Mutating a minibinder against a thioredoxin-dependent peroxiredoxin from Burkholderiales

Target sequence: MSLSSKINTLKVSMADKVPLEALQAMGNAAQALASSGIAQKALKVGARAPTFELPDADGHIVPLNDLLKDGPVVLTFYRGQWCPFCNLTLAALQRELSQIKKTGATLIAVSPQTPAATGATVKATKTEFPVLSDAGNKVARAFGLVFSLSAEMRPIYHQLGADLPTVNGDASYELPLAATYVIGRDRHIAYAFVDSDYSKRMEPSEIVRVLKTL

Starting binder sequence: SEEEEEIAIFDSMRFWINLVYDASTEDETLEFIMEILKEVFGVPEEKLPELAEKAYDYIKEKRNQ

This is the structural model for those sequences.
């Protein structure tokens, strides 16, 4: 079953159980984000990827340039452990990890979560690829992915169990779009999936297909 | 530990379960928890009923805090 099909199945399972007020507020926030133009301003195929060095859950620093010495890098931005579609995506990428590695590529994931919350994500999803902490969304901002959660949605997120100040270690309420990039050894973006709809994701098989052309 | 892994899984489900909780029966919530455990976290079929009960109790407790 594809990642898109799994996401849709879970959306359907809860479709008639979401209170109308919550559905309207979430829909309004999603529409405002889509209308902001943020996805159109994100880095695209052909752009030079920013360099970065980020810690994993254990505090070990992972420099992008070191990974690129070994091959292309698949870079996925996710929102946090509280995000169900992000967890589906990380699990789907984990299932495809051996195929990604066969191409010579390294897979990494990045979020604004603290190293401690990043460690919880790794425990829950059993990921075997580096999952990195982007404090303050500095790397995500360099990719043009950052937005601020609306004042209306902040208490709703807290109520639902997404305590952003705790999991991200700051009170910014900033989040990245969930995006996936393939960065070639020359540090140019060879593939980009960016969508303001946080329920949309690339298929991991599409990533493998792209990697085989490099 | 196994306990830490379970708590991490339960915490990651809170957003989704809380979204539907007030409009769902206990049985409907348990069925949805089992679906998430299976499809997202790869929990084997034989472990689903017990782990779902633990998840439900955990999330219910968190709602009361």
């Amino acid at each position: 079953m594809s990642l898109s099909s799994k996401i849709n199945t879970l959306k359907v399972s809860m479709a008639d159980k979401v209170p109308l007020e919550a559905l309207q507020a979430m829909g309004n926030a999603a529409q405002a984000l889509a209308s902001s133009g943020i996805a159109q301003k994100a880095l695209k195929v052909g752009a030079r990827a920013p360099t970065f060095e980020l810690p994993d859950a254990d505090g070990h620093i992972v420099p992008l340039n070191d990974l690129l010495k070994d091959g292309p890098v698949v870079l996925t931005f996710y929102r946090g452990q509280w995000c169900p579609f992000c967890n589906l995506t990380l699990a789907a990428l984990q299932r495809e990890l051996s195929q990604i590695k066969k191409t010579g590529a390294t897979l990494i994931a990045v979020s604004p979560q603290t190293p401690a919350a990043t460690g919880a994500t790794v425990k829950a999803t059993k990921t075997e690829f580096p999952v990195l902490s982007d404090a303050g969304n500095k790397v995500a901002r360099a990719f043009g992915l950052v937005f601020s959660l609306s004042a209306e949605m902040r208490p709703i997120y807290h109520q639902l169990g997404a305590d952003l100040p705790t999991v991200n270690g700051d009170a910014s309420y900033e989040l990245p779009l969930a995006a996936t990039y393939v960065i070639g050894r020359d540090r140019h973006i060879a593939y980009a999936f960016v969508d303001s709809d946080y329920s949309k994701r690339m298929e991991p098989s599409e990533i493998v297909r792209v990697l085989k052309t490099l | 530990s196994e306990e830490e892994e379970e708590i991490a899984i339960f915490d990651s489900m809170r957003f989704w379960i809380n979204l539907v909780y007030d409009a769902s029966t206990e049985d409907e919530t348990l069925e949805f928890i089992m679906e998430i455990l299976k499809e997202v976290f790869g929990v084997p079929e034989e472990k689903l009923p017990e782990l779902a009960e633990k998840a439900y109790d955990y999330i219910k407790e968190k709602r009361n805090q």

All structures and binding changes described here are computational predictions, and none is confirmed by measurement.

1. Relative to the starting design, which is the first baseline, E5D, F15L and A23Q leave the predicted association with the target about the same. The shorter D5 gives up a salt bridge to target K126. On the same binder helix, helix 1, L15 loses target Y157 but still meets W82, L160 and A162 and keeps the backbone hydrogen bond to L160. In the binder's loop, Q23 reaches target P19 as well as K17. Position 15 apparently does not need an aromatic ring. The baseline is unchanged.

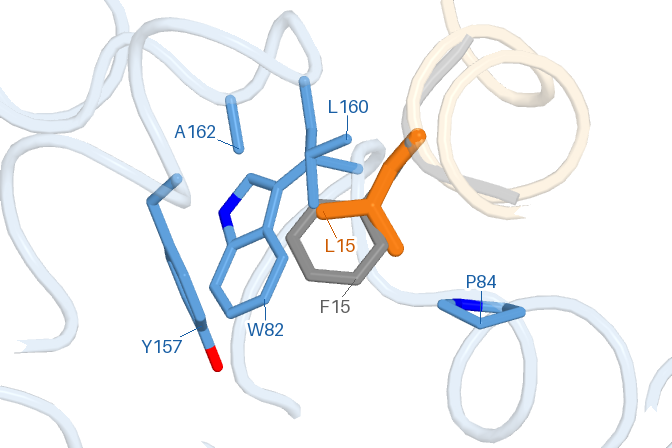
F15L beside target W82, Y157, L160 and A162, with the old side chain gray, the new one orange and the target's residues blue. Each close-up shows one of several predicted models, with close polar atoms joined by dashes; some don't hold up in repeat predictions, and the text doesn't count them.

2. The variant carrying E5K, A8L and L19F shows a large loss in predicted affinity. K5 has no lasting partner in place of target K126, and binder E4 loses its salt bridge to target K123. The bulkier L8 trades target A124 for K123, while F19 adds target A22 to the hydrophobic patch of V18, M26 and L160. Lost charge pairing and crowding are both plausible causes. None of the mutations is kept.

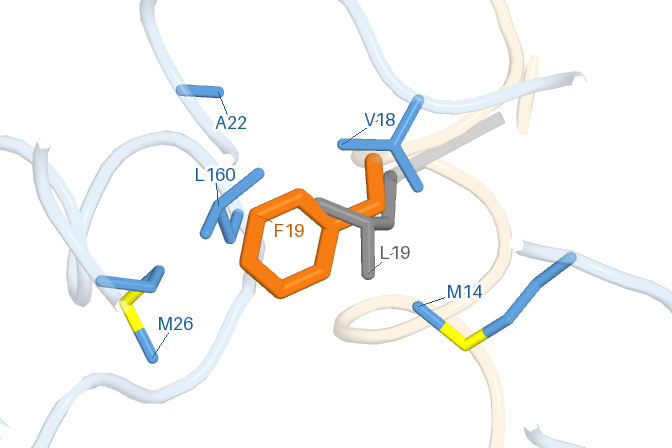
L19F among target V18, A22, M26 and L160.

3. In the E4R, A23I, V40I variant, predicted recognition of the target is poorer. R4 cannot pair with the positive target K123 as glutamate does, and finds no other partner. Both isoleucines broaden their contacts: I23 adds target V18 and P19, and I40, on binder helix 2, adds target L10 and P84. Extra hydrophobic contact thus does not guarantee improvement, and the baseline stays.

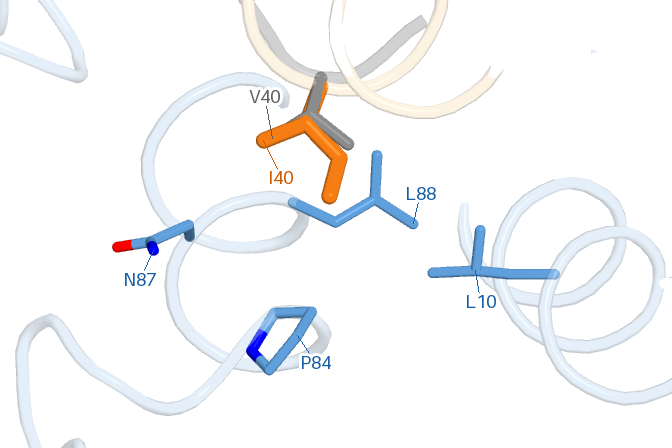
V40I beside target L10, P84, N87 and L88.

4. Compared with the baseline, the E5R, S12A, V20I variant is predicted to bind more tightly. R5 replaces the salt bridge to target K126 with hydrogen bonds to the backbone of K123 and A124, and lies along all three residues. Arginine's long reach and hydrogen-bond donors suit backbone carbonyls, which may outweigh repulsion from K126. A12 only grazes the target, as serine does, and I20 meets the same target M14 and K17 as valine. R5 is the likeliest contributor, although it is not tested alone. All three mutations enter the baseline.

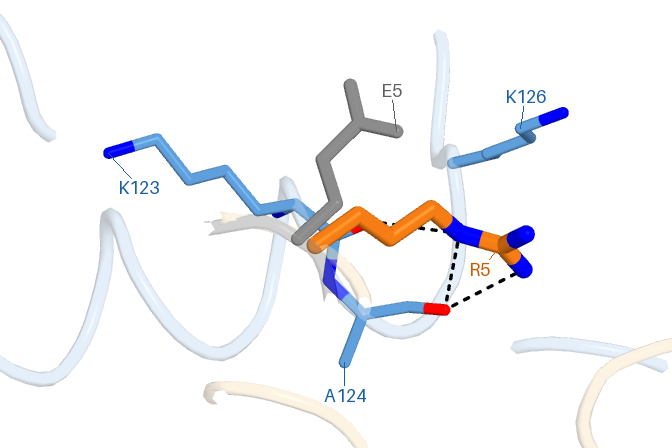
E5R beside target K123, A124 and K126.

5. Together, A23N, T29L and E39D do not appreciably alter the predicted association. N23 adds a hydrogen bond to the backbone of target K17, and binder E28 forms a salt bridge with that lysine. On helix 2, position 29 stays clear of the target and position 39 remains marginal. The new polar contacts may bring little because they must compete with water. The variant is set aside.

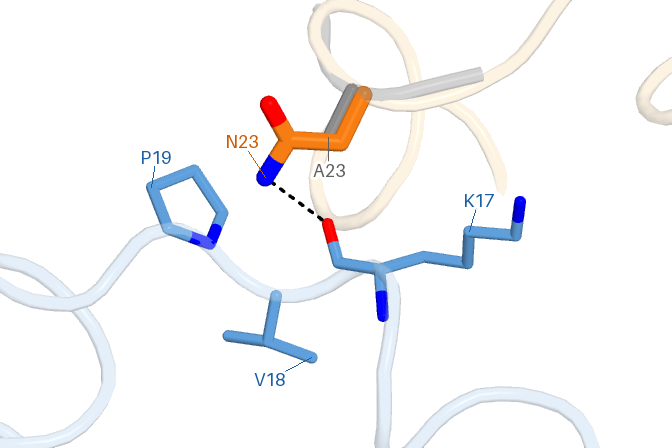
A23N near target K17, V18 and P19.

6. For R5T, L19F and F32E, the prediction is a loss in affinity. T5 is too short to preserve arginine's hydrogen bonds to the target backbone. F19 again adds target A22 without an overall benefit. On helix 2, E32 stays against target S13 and M14, gaining a hydrogen bond to S13 and a salt bridge to K17, but it puts a charge beside methionine where a nonpolar ring sits in the baseline. Any of these changes could contribute, and none is retained.

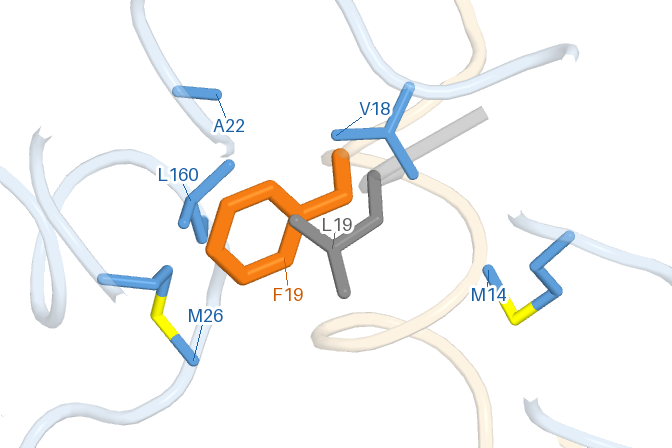
L19F next to target M14, V18, A22, M26 and L160.

7. With R5E, R14M and E39K, modelled recognition is much poorer. E5 loses arginine's contacts without recovering its original bridge to target K126. Neighboring binder residues also let go, E4 of target K123 and A8 of target A120, and I20 loses target M14. Binder M14 gives up a faint contact with target L160 and G161, while K39 gains target T9. The pattern suggests that helix 1 loosens, and the baseline stands.

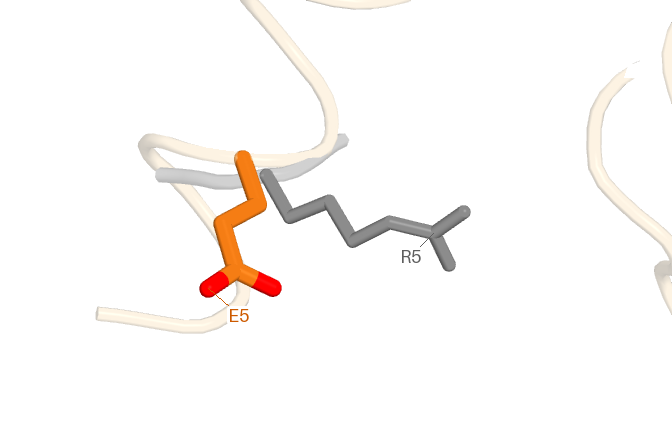
R5E, with the old binder laid onto the new pose and no target residue close enough to be drawn.

8. The A8G, E35V, E39L variant is expected to bind more weakly than the baseline. Glycine removes the methyl group that fits against target A120 and A124, and it also tends to destabilize helices. On helix 2, V35 only brushes target L10, against which glutamate rests, while L39 gains target T9. Binder W16 and I20 lose target L10 and M14, respectively, and pick up other partners. The mutations are discarded.

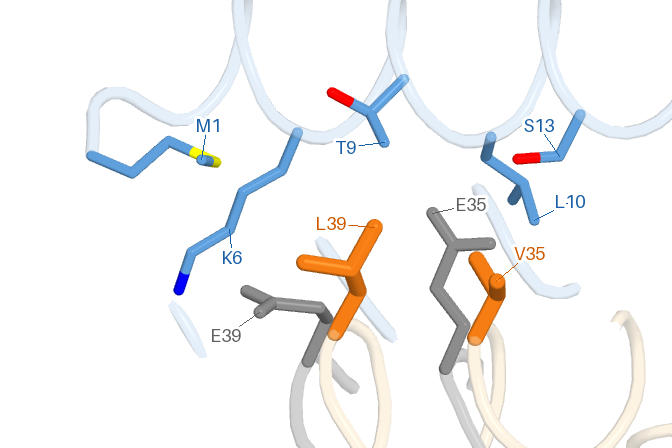
E39L and E35V near target K6, T9, L10 and S13.

9. Relative to the baseline, A8V, D11A and A12K greatly weaken the predicted association. V8 keeps target A120 but loses A124, and A11 gives up a slight contact with target Q81. The long K12 reaches target Q81 and A124 and hydrogen-bonds to T121, while binder F41 loses target N87. Larger side chains at positions 8 and 12 may keep helix 1 from seating closely. The baseline keeps both alanines and D11.

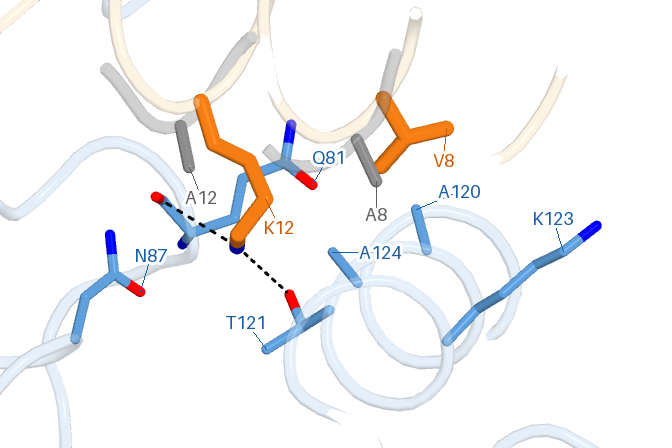
A12K and A8V near target Q81, A120, T121 and A124.

10. The variant with W16A, T29L and V40S shows a gain in predicted affinity. A16, on helix 1, retains target P84 but gives up tryptophan's contacts with L10, M14 and F85. S40 keeps target N87 and loses L88, and L29 remains away from the target. Elsewhere, binder E28 pairs with target K17 and F41 reaches target T125. Smaller side chains may let the helices settle better, and serine suits the polar N87, but the contacts do not clearly explain the gain. All three mutations are carried into the baseline.

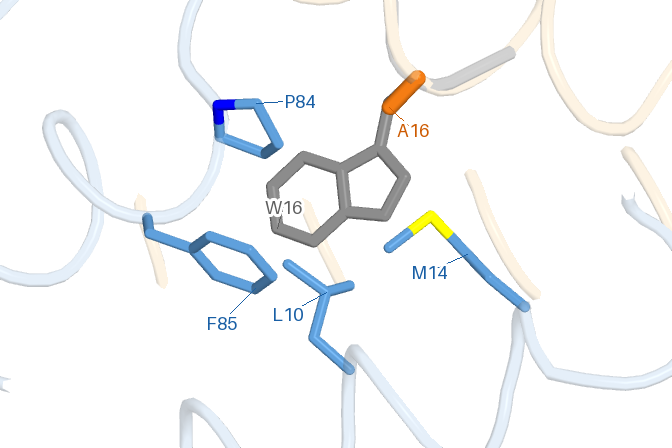
W16A beside target L10, M14, P84 and F85.

11. In the A16P, E31K, F41Y variant, predicted recognition is essentially intact. P16 meets target P84 as alanine does, although proline usually strains a helix. Position 31 is out of contact with either charge. Y41, on helix 2, stays against target A124 and T125 and hydrogen-bonds to N87, so this site appears to accept either ring. The baseline does not change.

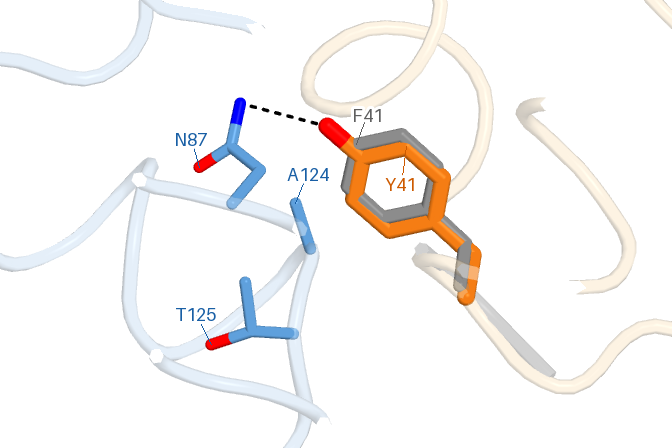
F41Y beside target N87, A124 and T125.

12. The F15M, E28A, E35A variant and the baseline are predicted to bind about equally. The flexible, nonpolar M15 loses target A162 but preserves W82, Y157 and the contacts with L160, including the backbone hydrogen bond. The alanines remove the salt bridge to target K17 and the hydrogen bond to target S13, while binder I36 gains target L10. Those polar links from helix 2 seem dispensable. The variant is not adopted.

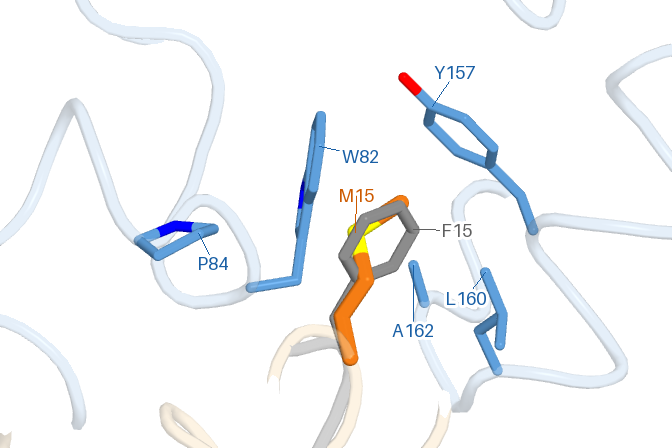
F15M among target W82, Y157, L160 and A162.

13. Introducing D11N, R14A and E35L leaves the computed association much as it is. Binder positions 11 and 14 have only glancing contacts to lose, with target Q81 and G161. L35 exchanges the hydrogen bond to target S13 for nonpolar contact with T9 and L10, and binder A8 loses target A120. These changes may offset one another or simply matter little. The baseline is retained.

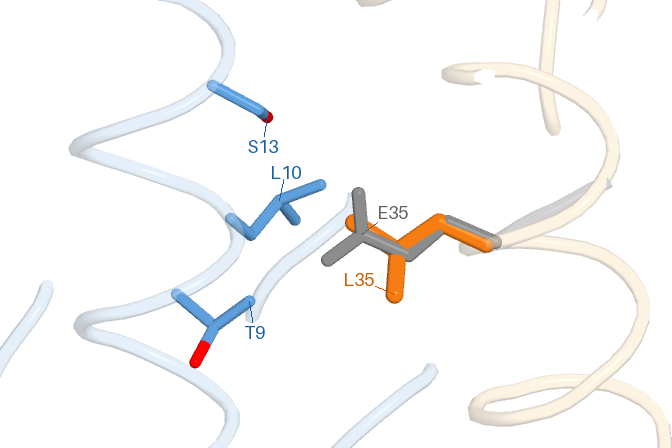
E35L beside target T9, L10 and S13.

14. For I9T, R14L and E35D, the calculation gives a large loss in affinity. The smaller, more polar T9 loses target A124, D35 no longer reaches target S13, and L14 remains at the margin of target L160. The binder shifts, separating R5 from target A124 and L19 from target M26. Since other replacements at positions 14 and 35 are tolerated, I9T is the leading suspect, though it is not isolated. None of the three is kept.

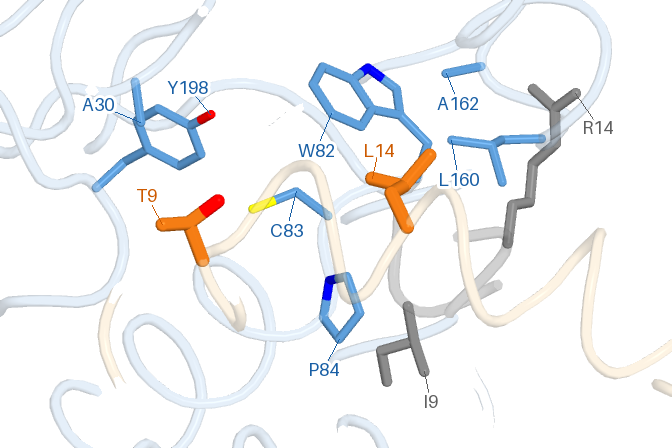
I9T and R14L, with the old binder laid onto the new pose and target W82, P84, L160 and A162 among the residues drawn.

15. With R5F, I9R and E35Y, modelled recognition is largely preserved. F5 lies against target K123 and K126 but cannot hydrogen-bond through its side chain. R9 keeps contact with target A124 and now hydrogen-bonds to its backbone, despite the nearby positive K126, so it may take over part of R5's role. Y35 trades target S13 for T9, L10 and a hydrogen bond to the backbone of K6. The baseline stays.

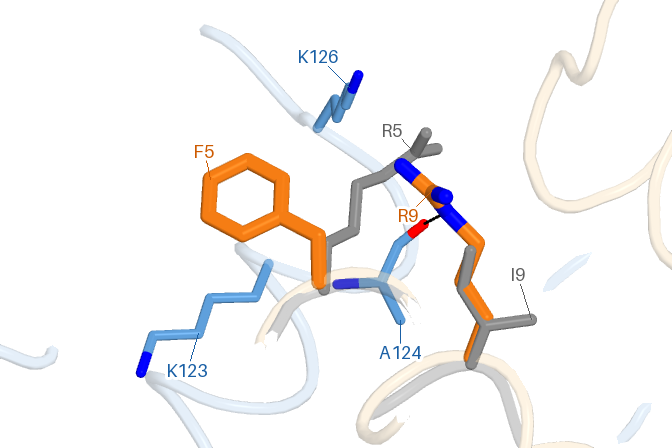
R5F and I9R beside target K123, A124 and K126.

16. The E4Y, R14K, E28D variant is predicted to bind about as well as the baseline. Y4 loses the salt bridge to target K123 but still rests against that residue, suggesting that contact can suffice without opposite charge. K14 is as peripheral as arginine, and the shorter D28 gives up the bridge to target K17, again at no evident cost. The mutations are not carried forward.

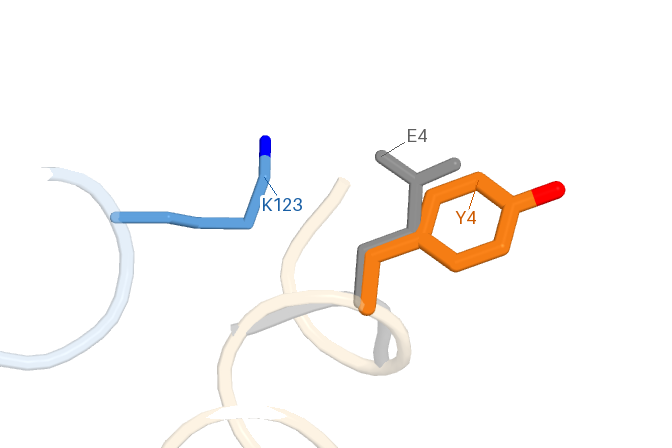
E4Y beside target K123.

17. Relative to the baseline, R5E, A12S and S40V weaken the predicted association. Each restores a starting residue. E5 only skims target K123 and K126, without arginine's backbone hydrogen bonds, and S12 is as marginal as alanine. V40 regains target L88, but binder F41 loses target N87. The result supports the earlier substitutions as a group without separating their effects, and the baseline stands.

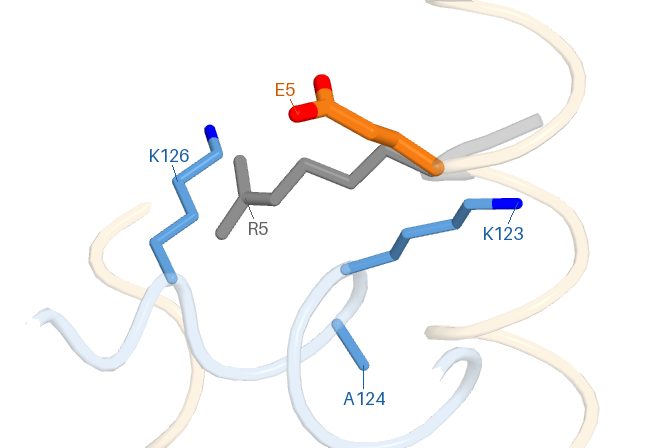
R5E near target K123, A124 and K126.

The best design overall is variant 10, which carries E5R, S12A, W16A, V20I, T29L and V40S. It is predicted to bind better than the starting design, and its interface is modelled with confidence.

Final binder sequence: SEEEREIAIFDAMRFAINLIYDASTEDELLEFIMEILKESFGVPEEKLPELAEKAYDYIKEKRNQ

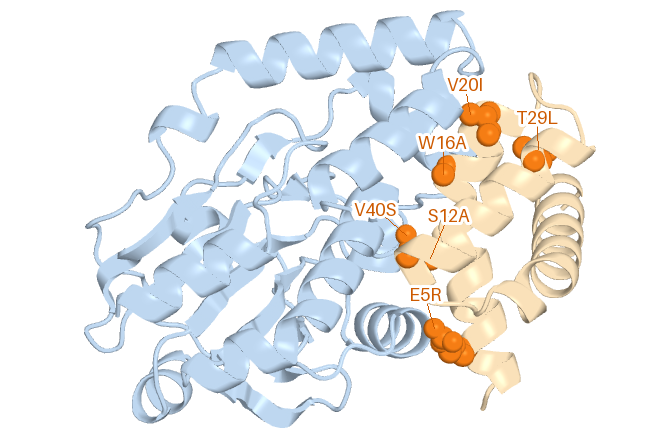
The whole final complex, with the target pale blue, the binder pale orange and the side chains that differ from the start as orange spheres.

The predictions favor a binder whose first helix sits closely against target A120 to K126, although every preference is inferred from combined mutations. Arginine at binder position 5 hydrogen-bonds to the backbone there, and phenylalanine is tolerated when position 9 supplies the arginine. Position 8 favors alanine, position 9 a side chain large enough to reach target A124, and position 4 glutamate or tyrosine against target K123.

Farther along, binder position 15 favors a nonpolar side chain, whether phenylalanine, leucine or methionine, against target W82 and L160, with N18 hydrogen-bonding to the L160 backbone. Binder L19, I20 and F32 cover the surface around target M14, V18 and M26. Small residues are favored at binder positions 12, 16 and 40, and an aromatic ring at 41 fits beside target N87, A124 and T125. Binder positions 11, 14, 23, 28 and 35 accept some variation, and extra polar contacts from them bring no evident predicted gain.

The predictions argue against arginine at binder position 4, replacing R5 with glutamate or threonine, glycine or larger residues at 8, threonine at 9, lysine at 12, phenylalanine at 19, glutamate at 32 and branched hydrophobic residues at 40. On this target, close fit appears to count for more than added bulk.